Mutating a minibinder against a DUF5082 protein from Bacillus coahuilensis

Target, a DUF5082 domain-containing protein or one domain of it: MERQLKRRKYLAEAETLEQYVRQLQRSMDDFQDSAVLFQTAHRDYTPGWTGQARDAYESTISELEKSESIVHTVYEELVAEVHEEMDRLRSKAEGLR

Starting binder, 91 residues: MKNPPKLLSNLSFLRKKGSKVLRKDSKPGKKEKEFIELLMKLLIKEVQLTVLLKKIRFRTEDKDEDDDDDEEEDEEEFEEFEKEFKEFEKD

In silico complex, binder last:
Amino acid sequence: MERQLKRRKYLAEAETLEQYVRQLQRSMDDFQDSAVLFQTAHRDYTPGWTGQARDAYESTISELEKSESIVHTVYEELVAEVHEEMDRLRSKAEGLR
Amino acid sequence: MKNPPKLLSNLSFLRKKGSKVLRKDSKPGKKEKEFIELLMKLLIKEVQLTVLLKKIRFRTEDKDEDDDDDEEEDEEEFEEFEKEFKEFEKD
Repeated sequence: MERQLKRRKYLAEAETLEQYVRQLQRSMDDFQDSAVLFQTAHRDYTPGWTGQARDAYESTISELEKSESIVHTVYEELVAEVHEEMDRLRSKAEGLR
Repeated sequence: MKNPPKLLSNLSFLRKKGSKVLRKDSKPGKKEKEFIELLMKLLIKEVQLTVLLKKIRFRTEDKDEDDDDDEEEDEEEFEEFEKEFKEFEKD
């Protein structure tokens, strides 16, 4: 009785983590869509704009691109680490079968 | 397209759900905190740059017309976003 209750709790926790990963993936997809819209605005709005303010803007864009790469890397690591935790929970549940 | 306030709301929900399912001191819990912080900073920069681009577009396309109504609306939208971001940081 208690053993099967604990087993079911581990499996439920793993399922909750799986739902969290799906939400995480949707949030990243939404952000990537926003980044595409920014790139479109950049292309449409910057022709003809020059000077020191434009140069400062371009420096900020370079920082944005670096940050996007870092965010993507951290995102992939997070997804991998949550999957590792799901595997641990499912292994614990298997041991209580 | 998702607008910036909706993206911020989705991140707030994600952080709340993550705090319920990931232990704060666990490896994935620490990584989630790092991810949320980095993504929030990136979103802030993206919004700031978008507002700047809209101001530049209005000045370039029509220097003789009154653009103040459109610029004021963009600034109000950005100020509302900054308020939501500051509330998000407190959580």

The site is helical apart from target W49, which lies in a loop. Binder helix 1 lies along target T16 to D30. Binder helix 2 runs from target E77 and E81, across a hydrophobic stretch including L78, V74, V71 and F31, to aromatic F38, Y45, Y57 and W49. All structures here, and all verdicts on whether binding rises, falls or holds, are computed rather than measured. Mutations always refer to the binder, and each candidate is built on and compared with the baseline, the best design so far.

Candidate 1 is K2E/L42Q/E46P. Binder K2, in a loop, has no lasting contact. In helix 2, L42 rests against target F31, L64, S67, E68 and V71, while E46 hydrogen-bonds to target S34 and the A35 backbone, touches F38 and sits near the like-charged E68. Bearing these substitutions, the binder is predicted to bind much less strongly. It cannot be placed reliably on the target. Proline may disrupt the helix and glutamine may suit the greasy surface poorly, but the effects are not separated.

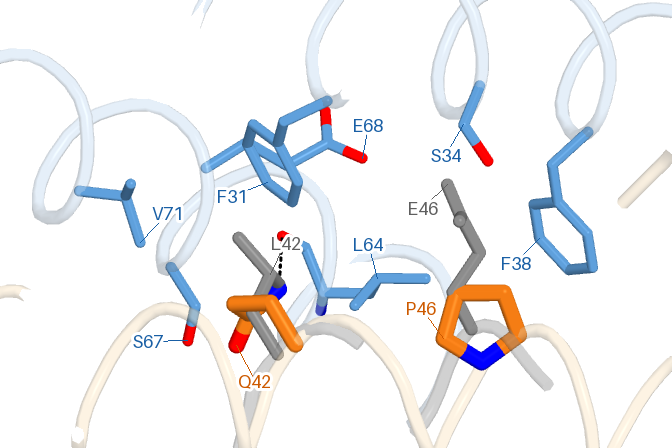
L42Q and E46P near target F31, S34, F38, L64 and E68, with old side chains gray, new ones orange and target residues blue. These views use one predicted model apiece and draw its polar contacts as dashes; a bond that most other predictions lack is treated as absent in the text.

Candidate 2 is F35D. Binder F35, in helix 2, fills a patch formed by target L24, M28, V71, Y75 and L78. With this mutation, affinity will probably fall sharply. No dependable binding mode emerges, likely because aspartate removes a large nonpolar surface and would bury a charge with no partner.

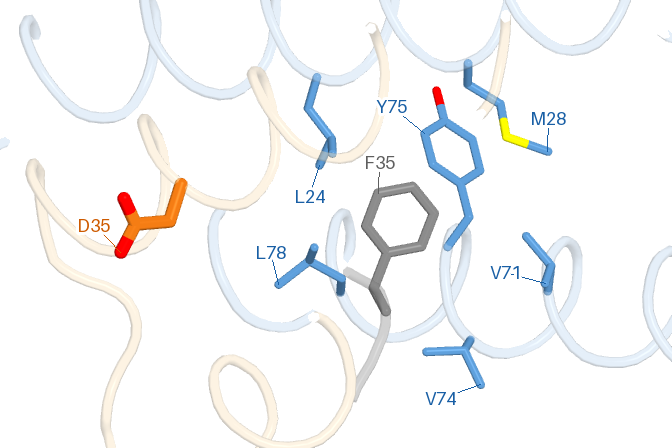
F35D overlaid on the baseline complex, among target L24, M28, V71, Y75 and L78.

Candidate 3 is L53I. Binder L53, late in helix 2, nestles among target F38, A41, H42, Y45 and Y57. Relative to the baseline, the mutation seems to strongly disfavor the modelled complex. The binder docks differently, with I53 against target V74 and L78. Isoleucine branches closer to the backbone and may fit differently, though the contacts do not explain so large a move.

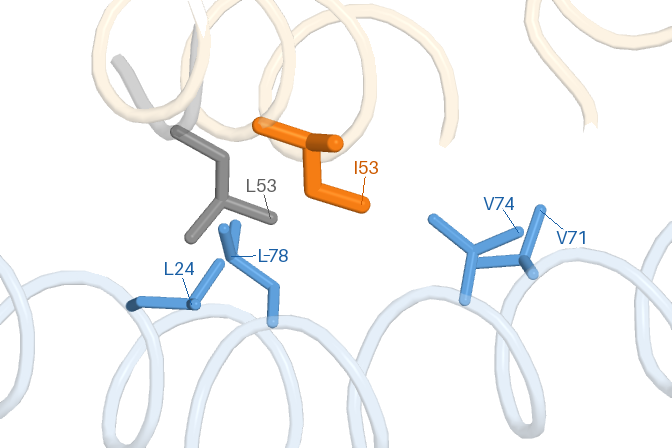
L53I with the old binder overlaid on the candidate's placement, beside target L24, V71, V74 and L78.

Candidate 4 is E46K, replacing the glutamate that bonds to target S34 and lies close to target E68. For binding, the mutation is predicted to be about neutral, so it is not kept. K46 forms a salt bridge with target E68 and touches L64, but gives up the bonds to S34 and A35. Gain and loss plausibly cancel.

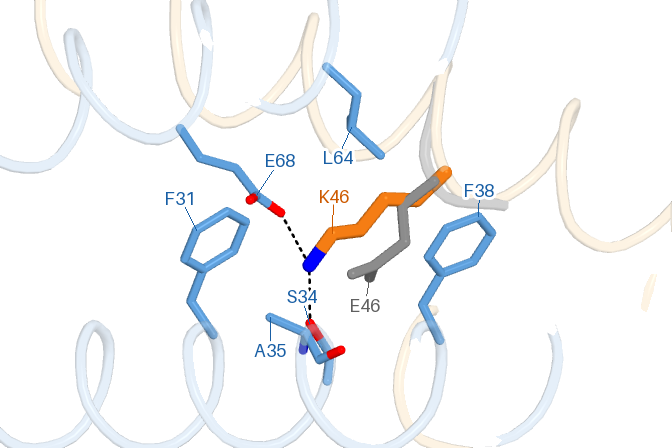
E46K with target S34, A35, F38, L64 and E68.

Candidate 5 is F35M/L39E/L53S, all in helix 2. Binder F35 occupies the patch around target V71, L39 leans on target F31, and L53 sits in the aromatic cluster. Together the mutations are expected to make the binder bind far worse. M35 contacts target V71, V74 and Y75, E39 finds no steady partner, and S53 retains only target Y45. The binder slides, and its N10 loses a hydrogen bond to target D30. Thinning several hydrophobic contacts at once is the likely cost.

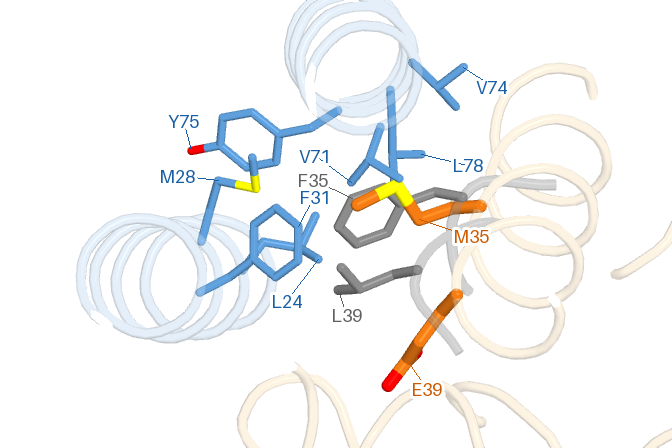
F35M and L39E with target L24, M28, F31, V71, Y75 and L78.

Candidate 6 is L14Y. Binder L14, in helix 1, lies against target Y20, Q23 and L24. Carrying tyrosine here, the binder is predicted to bind less strongly. Y14 keeps target L24 and reaches S27 but leaves Y20 and Q23, and binder K17 also loses target Y20. The ring may be too bulky for the space.

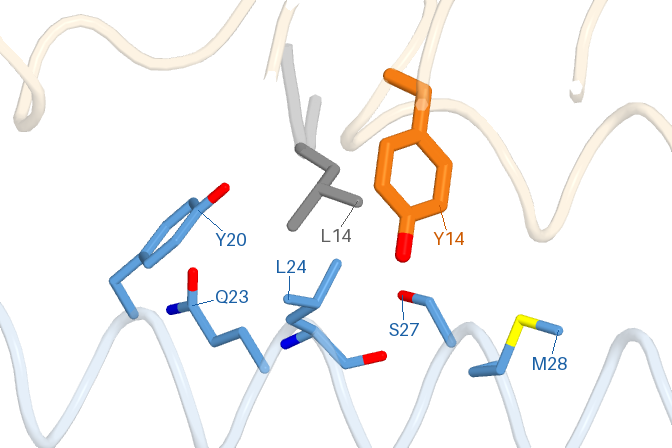
L14Y with target Y20, Q23, L24 and S27.

Candidate 7 is K2V/L14D/E46H, changing the unengaged loop lysine, the leucine against target Y20, Q23 and L24, and the glutamate at target S34. With these mutations, affinity will probably decrease. V2 picks up target S34 and L37, and H46 hydrogen-bonds to target S34 and E68 while touching F31, A35, F38 and L64. D14, however, keeps only target Q23. Losing the leucine may outweigh the additions, though it is not tested separately here.

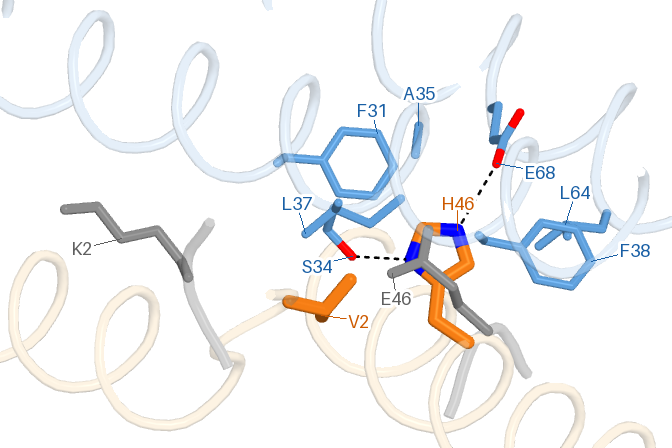
E46H and K2V with target F31, S34, L37, F38, L64 and E68.

Candidate 8 is L22S/K27N/L39M. Binder L22, in the loop after helix 1, touches target Y20; in helix 2, K27 touches target E81 and L39 target F31. Compared with the baseline, the set appears to heavily disfavor the computed complex. The binder has no trustworthy position, so no contacts can be read. Serine may give up useful cover on target Y20, but the cause is unresolved.

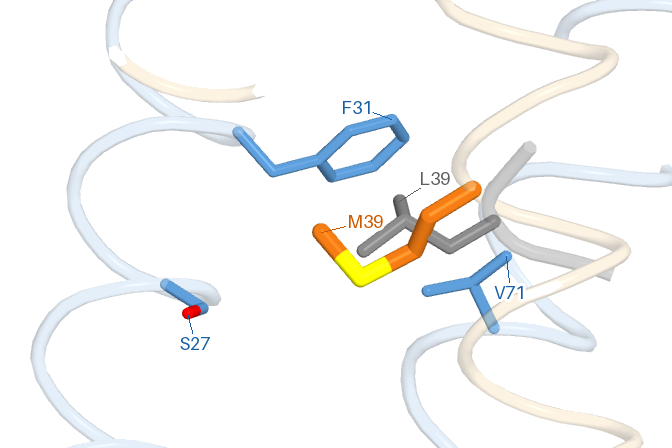
L39M with target S27, F31 and V71.

Candidate 9 is M1Y/P28R/L49I. Binder M1, in a loop, touches target L37; in helix 2, P28 meets target E81 and L49 meets target F38, Y57 and T60. For binding, the combination is predicted to be very detrimental. Y1 stays on target L37. R28 gains a salt bridge to target E85 but approaches the positive R88, and I49 loses target Y57. Binder V21 and F35 also lose target Y20 and L78, respectively. Poorer nonpolar packing may outweigh the new charge pair.

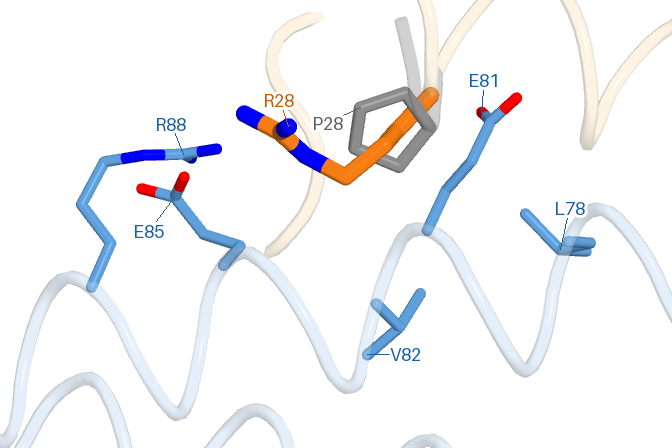
P28R with target E81, V82, E85 and R88.

Candidate 10 is L7Q. Binder L7, in helix 1, lies against target D30. The mutation is expected to make the binder bind much worse. No reliable complex is obtained. That modest contact hardly explains the drop; the leucine might instead help hold the binder's own fold.

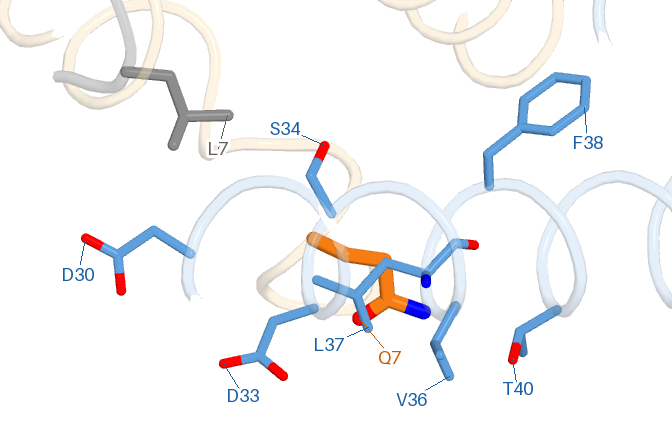
L7Q overlaid on the baseline complex, near target D30, D33, S34 and L37.

Candidate 11 is E32H. Binder E32, early in helix 2, touches target L78. With histidine in place, the binder is predicted to bind more strongly, and E32H becomes the baseline. H32 keeps target L78 and both contacts and hydrogen-bonds to target Y20. Binder F35 adds target V74, while binder L53 loses target F38. A largely uncharged ring that can hydrogen-bond probably suits the space between a tyrosine and a leucine better than a carboxylate does.

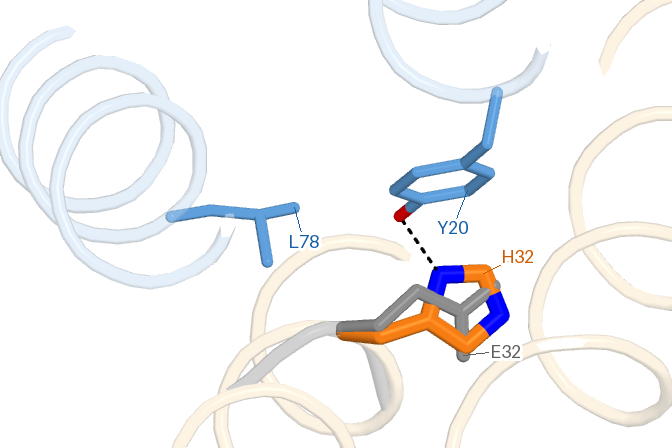
E32H with target Y20 and L78.

Candidate 12 is L39M alone, at the leucine resting on target F31. Affinity will probably stay about where it is, and the baseline stands. M39 keeps target F31 and adds V71, apparently an even trade of nonpolar side chains. This suggests that L22S or K27N mattered more in candidate 8, although the background differs.

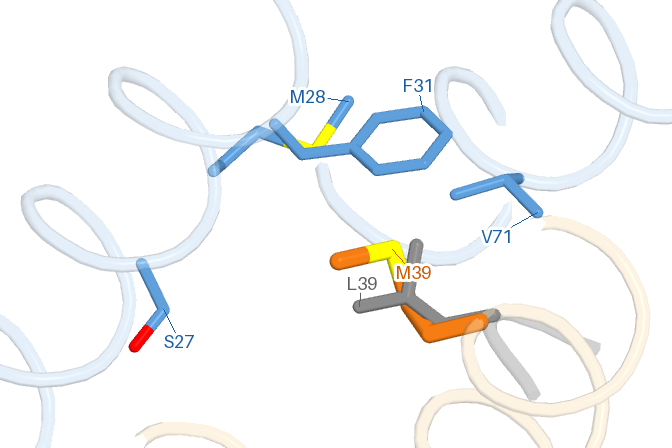
L39M with target S27, M28, F31 and V71.

Candidate 13 is E46D/L53I/I56T. In this baseline, binder E46 bonds to target S34 and touches L64, near E68. Binder L53 meets target Y45 and Y57, and I56, further along helix 2, meets target W49. The set seems to leave the modelled complex about as favorable as before, and is not kept. D46 touches target F38, I53 target H42 and Y57, and T56 still target W49. Isoleucine at 53 is therefore tolerable here, unlike in candidate 3, perhaps owing to H32 or the accompanying mutations.

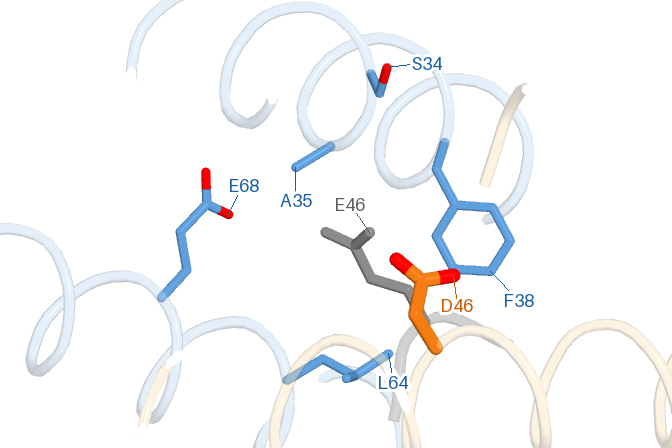
E46D with target S34, A35, F38, L64 and E68.

Candidate 14 is K17I/H32I/L53V. Binder K17, in helix 1, lies along target Q19 and Y20, H32 bonds to target Y20, and L53 meets target Y45 and Y57. For binding, the combination is predicted to be detrimental. The binder is displaced: I32 now meets target F38, Y57 and I61, while I17 only grazes target T60 and V53 grazes the region around target V82. Losing the histidine's hydrogen bond may help unseat it, but any of these mutations could contribute.

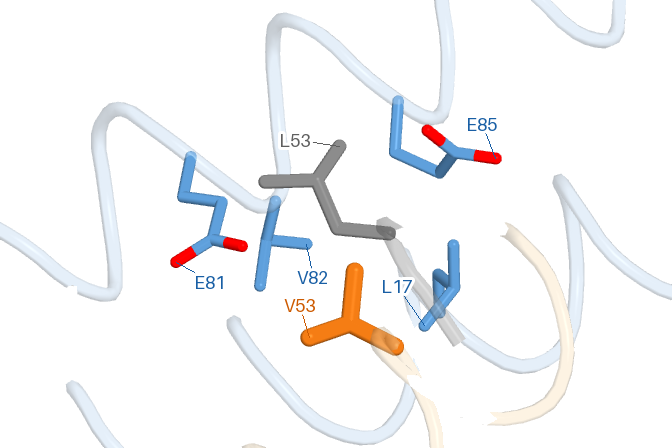
L53V with the old binder overlaid on the candidate's placement, near target L17, E81, V82 and E85.

Candidate 15 is L7F/G18L/P28I. Binder L7 now touches target D30 and F31, G18 in helix 1 just brushes target Y20, and P28 meets target E81. These mutations are expected to make the binder bind worse. Each extends its contacts: F7 to target S27, L18 onto target Y20, and I28 to target V82 and E85. Yet binder K17 and V21 lose target Y20, and binder F13 loses target Q23. The added bulk may pry helix 1 from its seat.

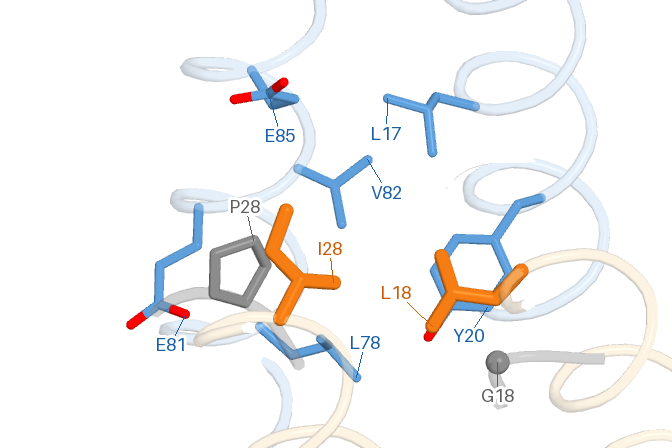
P28I and G18L with target L17, Y20, E81, V82 and E85.

Candidate 16 is E46H alone, at the glutamate beside target S34, L64 and E68. Bearing this substitution, the binder is predicted to bind with roughly unchanged strength, and the baseline stays. H46 hydrogen-bonds to target S34 and E68 and touches F31, A35, F38 and L64. Meanwhile binder H32 and F35 lose target L78, and binder K31 loses target V74, which may offset the local gain.

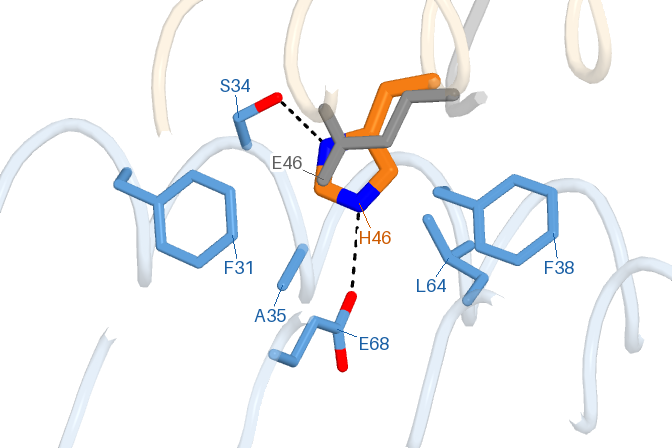
E46H with target F31, S34, A35, F38, L64 and E68.

Candidate 17 is L14Y, now on the E32H background, where the leucine still meets target Y20, Q23 and L24. Affinity will probably decrease. Y14 retains those neighbors this time and adds hydrogen bonds involving target Y20, Q23 and S27. But binder L22, F35 and R57 lose target Y20, V74 and Y45, respectively. Both tyrosine candidates shed contacts elsewhere, suggesting that the ring is accommodated at the expense of overall fit.

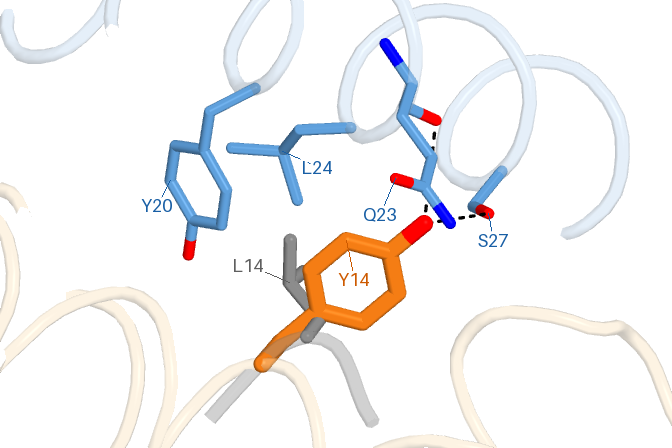
L14Y with target Y20, Q23, L24 and S27.

Candidate 18 is L39V, again at the leucine on target F31. Against the baseline, it appears to leave the computed complex largely unaffected, and is not carried forward. V39 touches target F31 and V71, as methionine does. The position seems indifferent to the exact shape of a medium-sized nonpolar group.

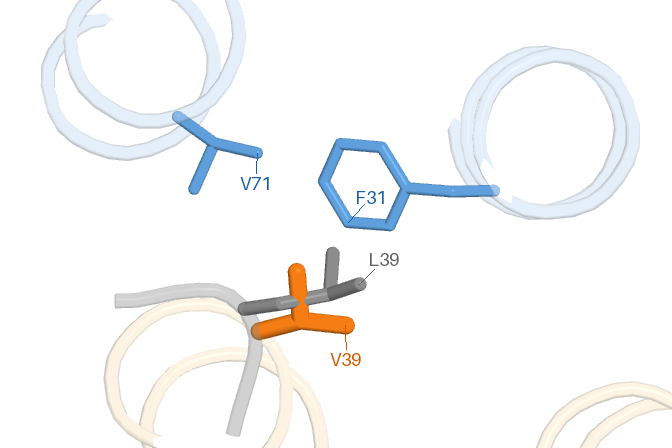
L39V with target F31 and V71.

Candidate 19 is F35L/E46H/T50I, all in helix 2. Binder F35 contacts target L24, M28, V71, V74, Y75 and L78, E46 bonds to target S34, and T50 only skims target F38. For binding, the set is predicted to be beneficial, and it becomes the baseline. L35 keeps target V71, V74 and Y75, H46 again bonds to target S34 and E68, and I50 covers target L37, F38 and A41. Binder L53 regains target F38, and binder K31 adds a salt bridge to target E81. Fuller burial of target F38 is a plausible reason. Since E46H alone is about neutral, the gain likely needs F35L or T50I, but neither is isolated.

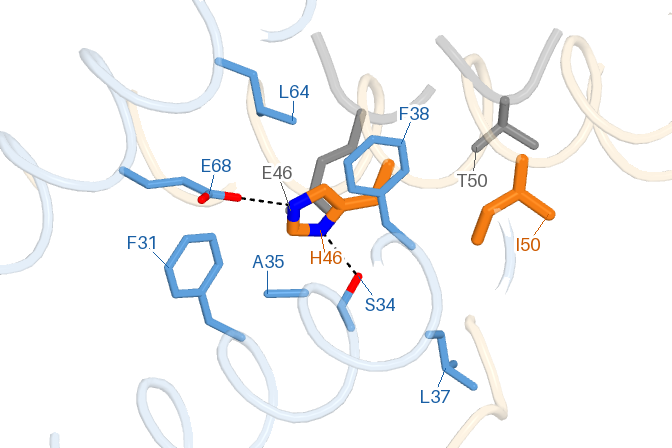
E46H and T50I with target S34, L37, F38, A41, L64 and E68.

The best design overall is E32H/F35L/E46H/T50I, with a confidently modelled interface and predicted binding far better than the start.

Final binder: MKNPPKLLSNLSFLRKKGSKVLRKDSKPGKKHKELIELLMKLLIKHVQLIVLLKKIRFRTEDKDEDDDDDEEEDEEEFEEFEKEFKEFEKD

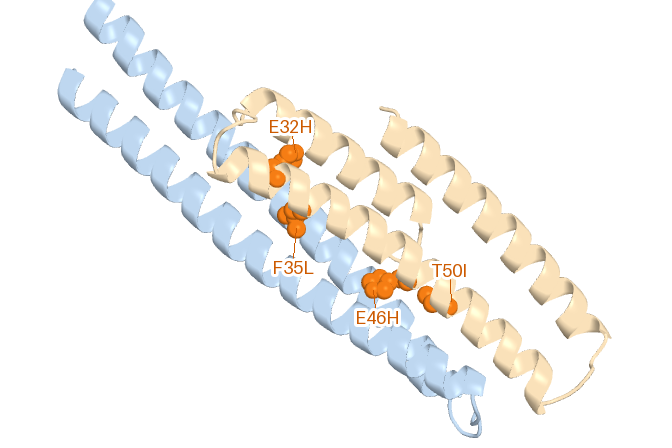
The whole final complex, with the target pale blue, the binder pale orange and side chains that differ from the start as orange spheres.

The predictions favor a nonpolar stripe along binder helix 2. Position 35 wants a hydrophobic residue against target V71, V74 and Y75, with leucine or phenylalanine serving. Position 39 accepts leucine, methionine or valine at target F31. Leucines at 42, 49 and 53 continue the stripe to the target's aromatic cluster, joined in the best design by isoleucine at 50. In helix 1, the predictions favor leucine at 14, against target Y20, Q23 and L24, and at 7, although that residue is not a steady contact in the final complex.

Among polar positions, histidine at binder 32, hydrogen-bonded to target Y20, is the only mutation predicted to help by itself. Binder K31 pairs with target E77 and E81, and binder N10 with target D30. Binder position 46 tolerates glutamate, lysine or histidine, the last linking target S34 and E68.

The predictions disfavor aspartate at binder 35, tyrosine at 14 and glutamine at 7, and make replacing L53 risky. Combinations that put proline or polar residues into the stripe, or add bulk at 7, 18 and 28, also fare poorly. A new hydrogen bond or salt bridge is not enough by itself, and appears to pay only when the rest of the interface stays largely in place.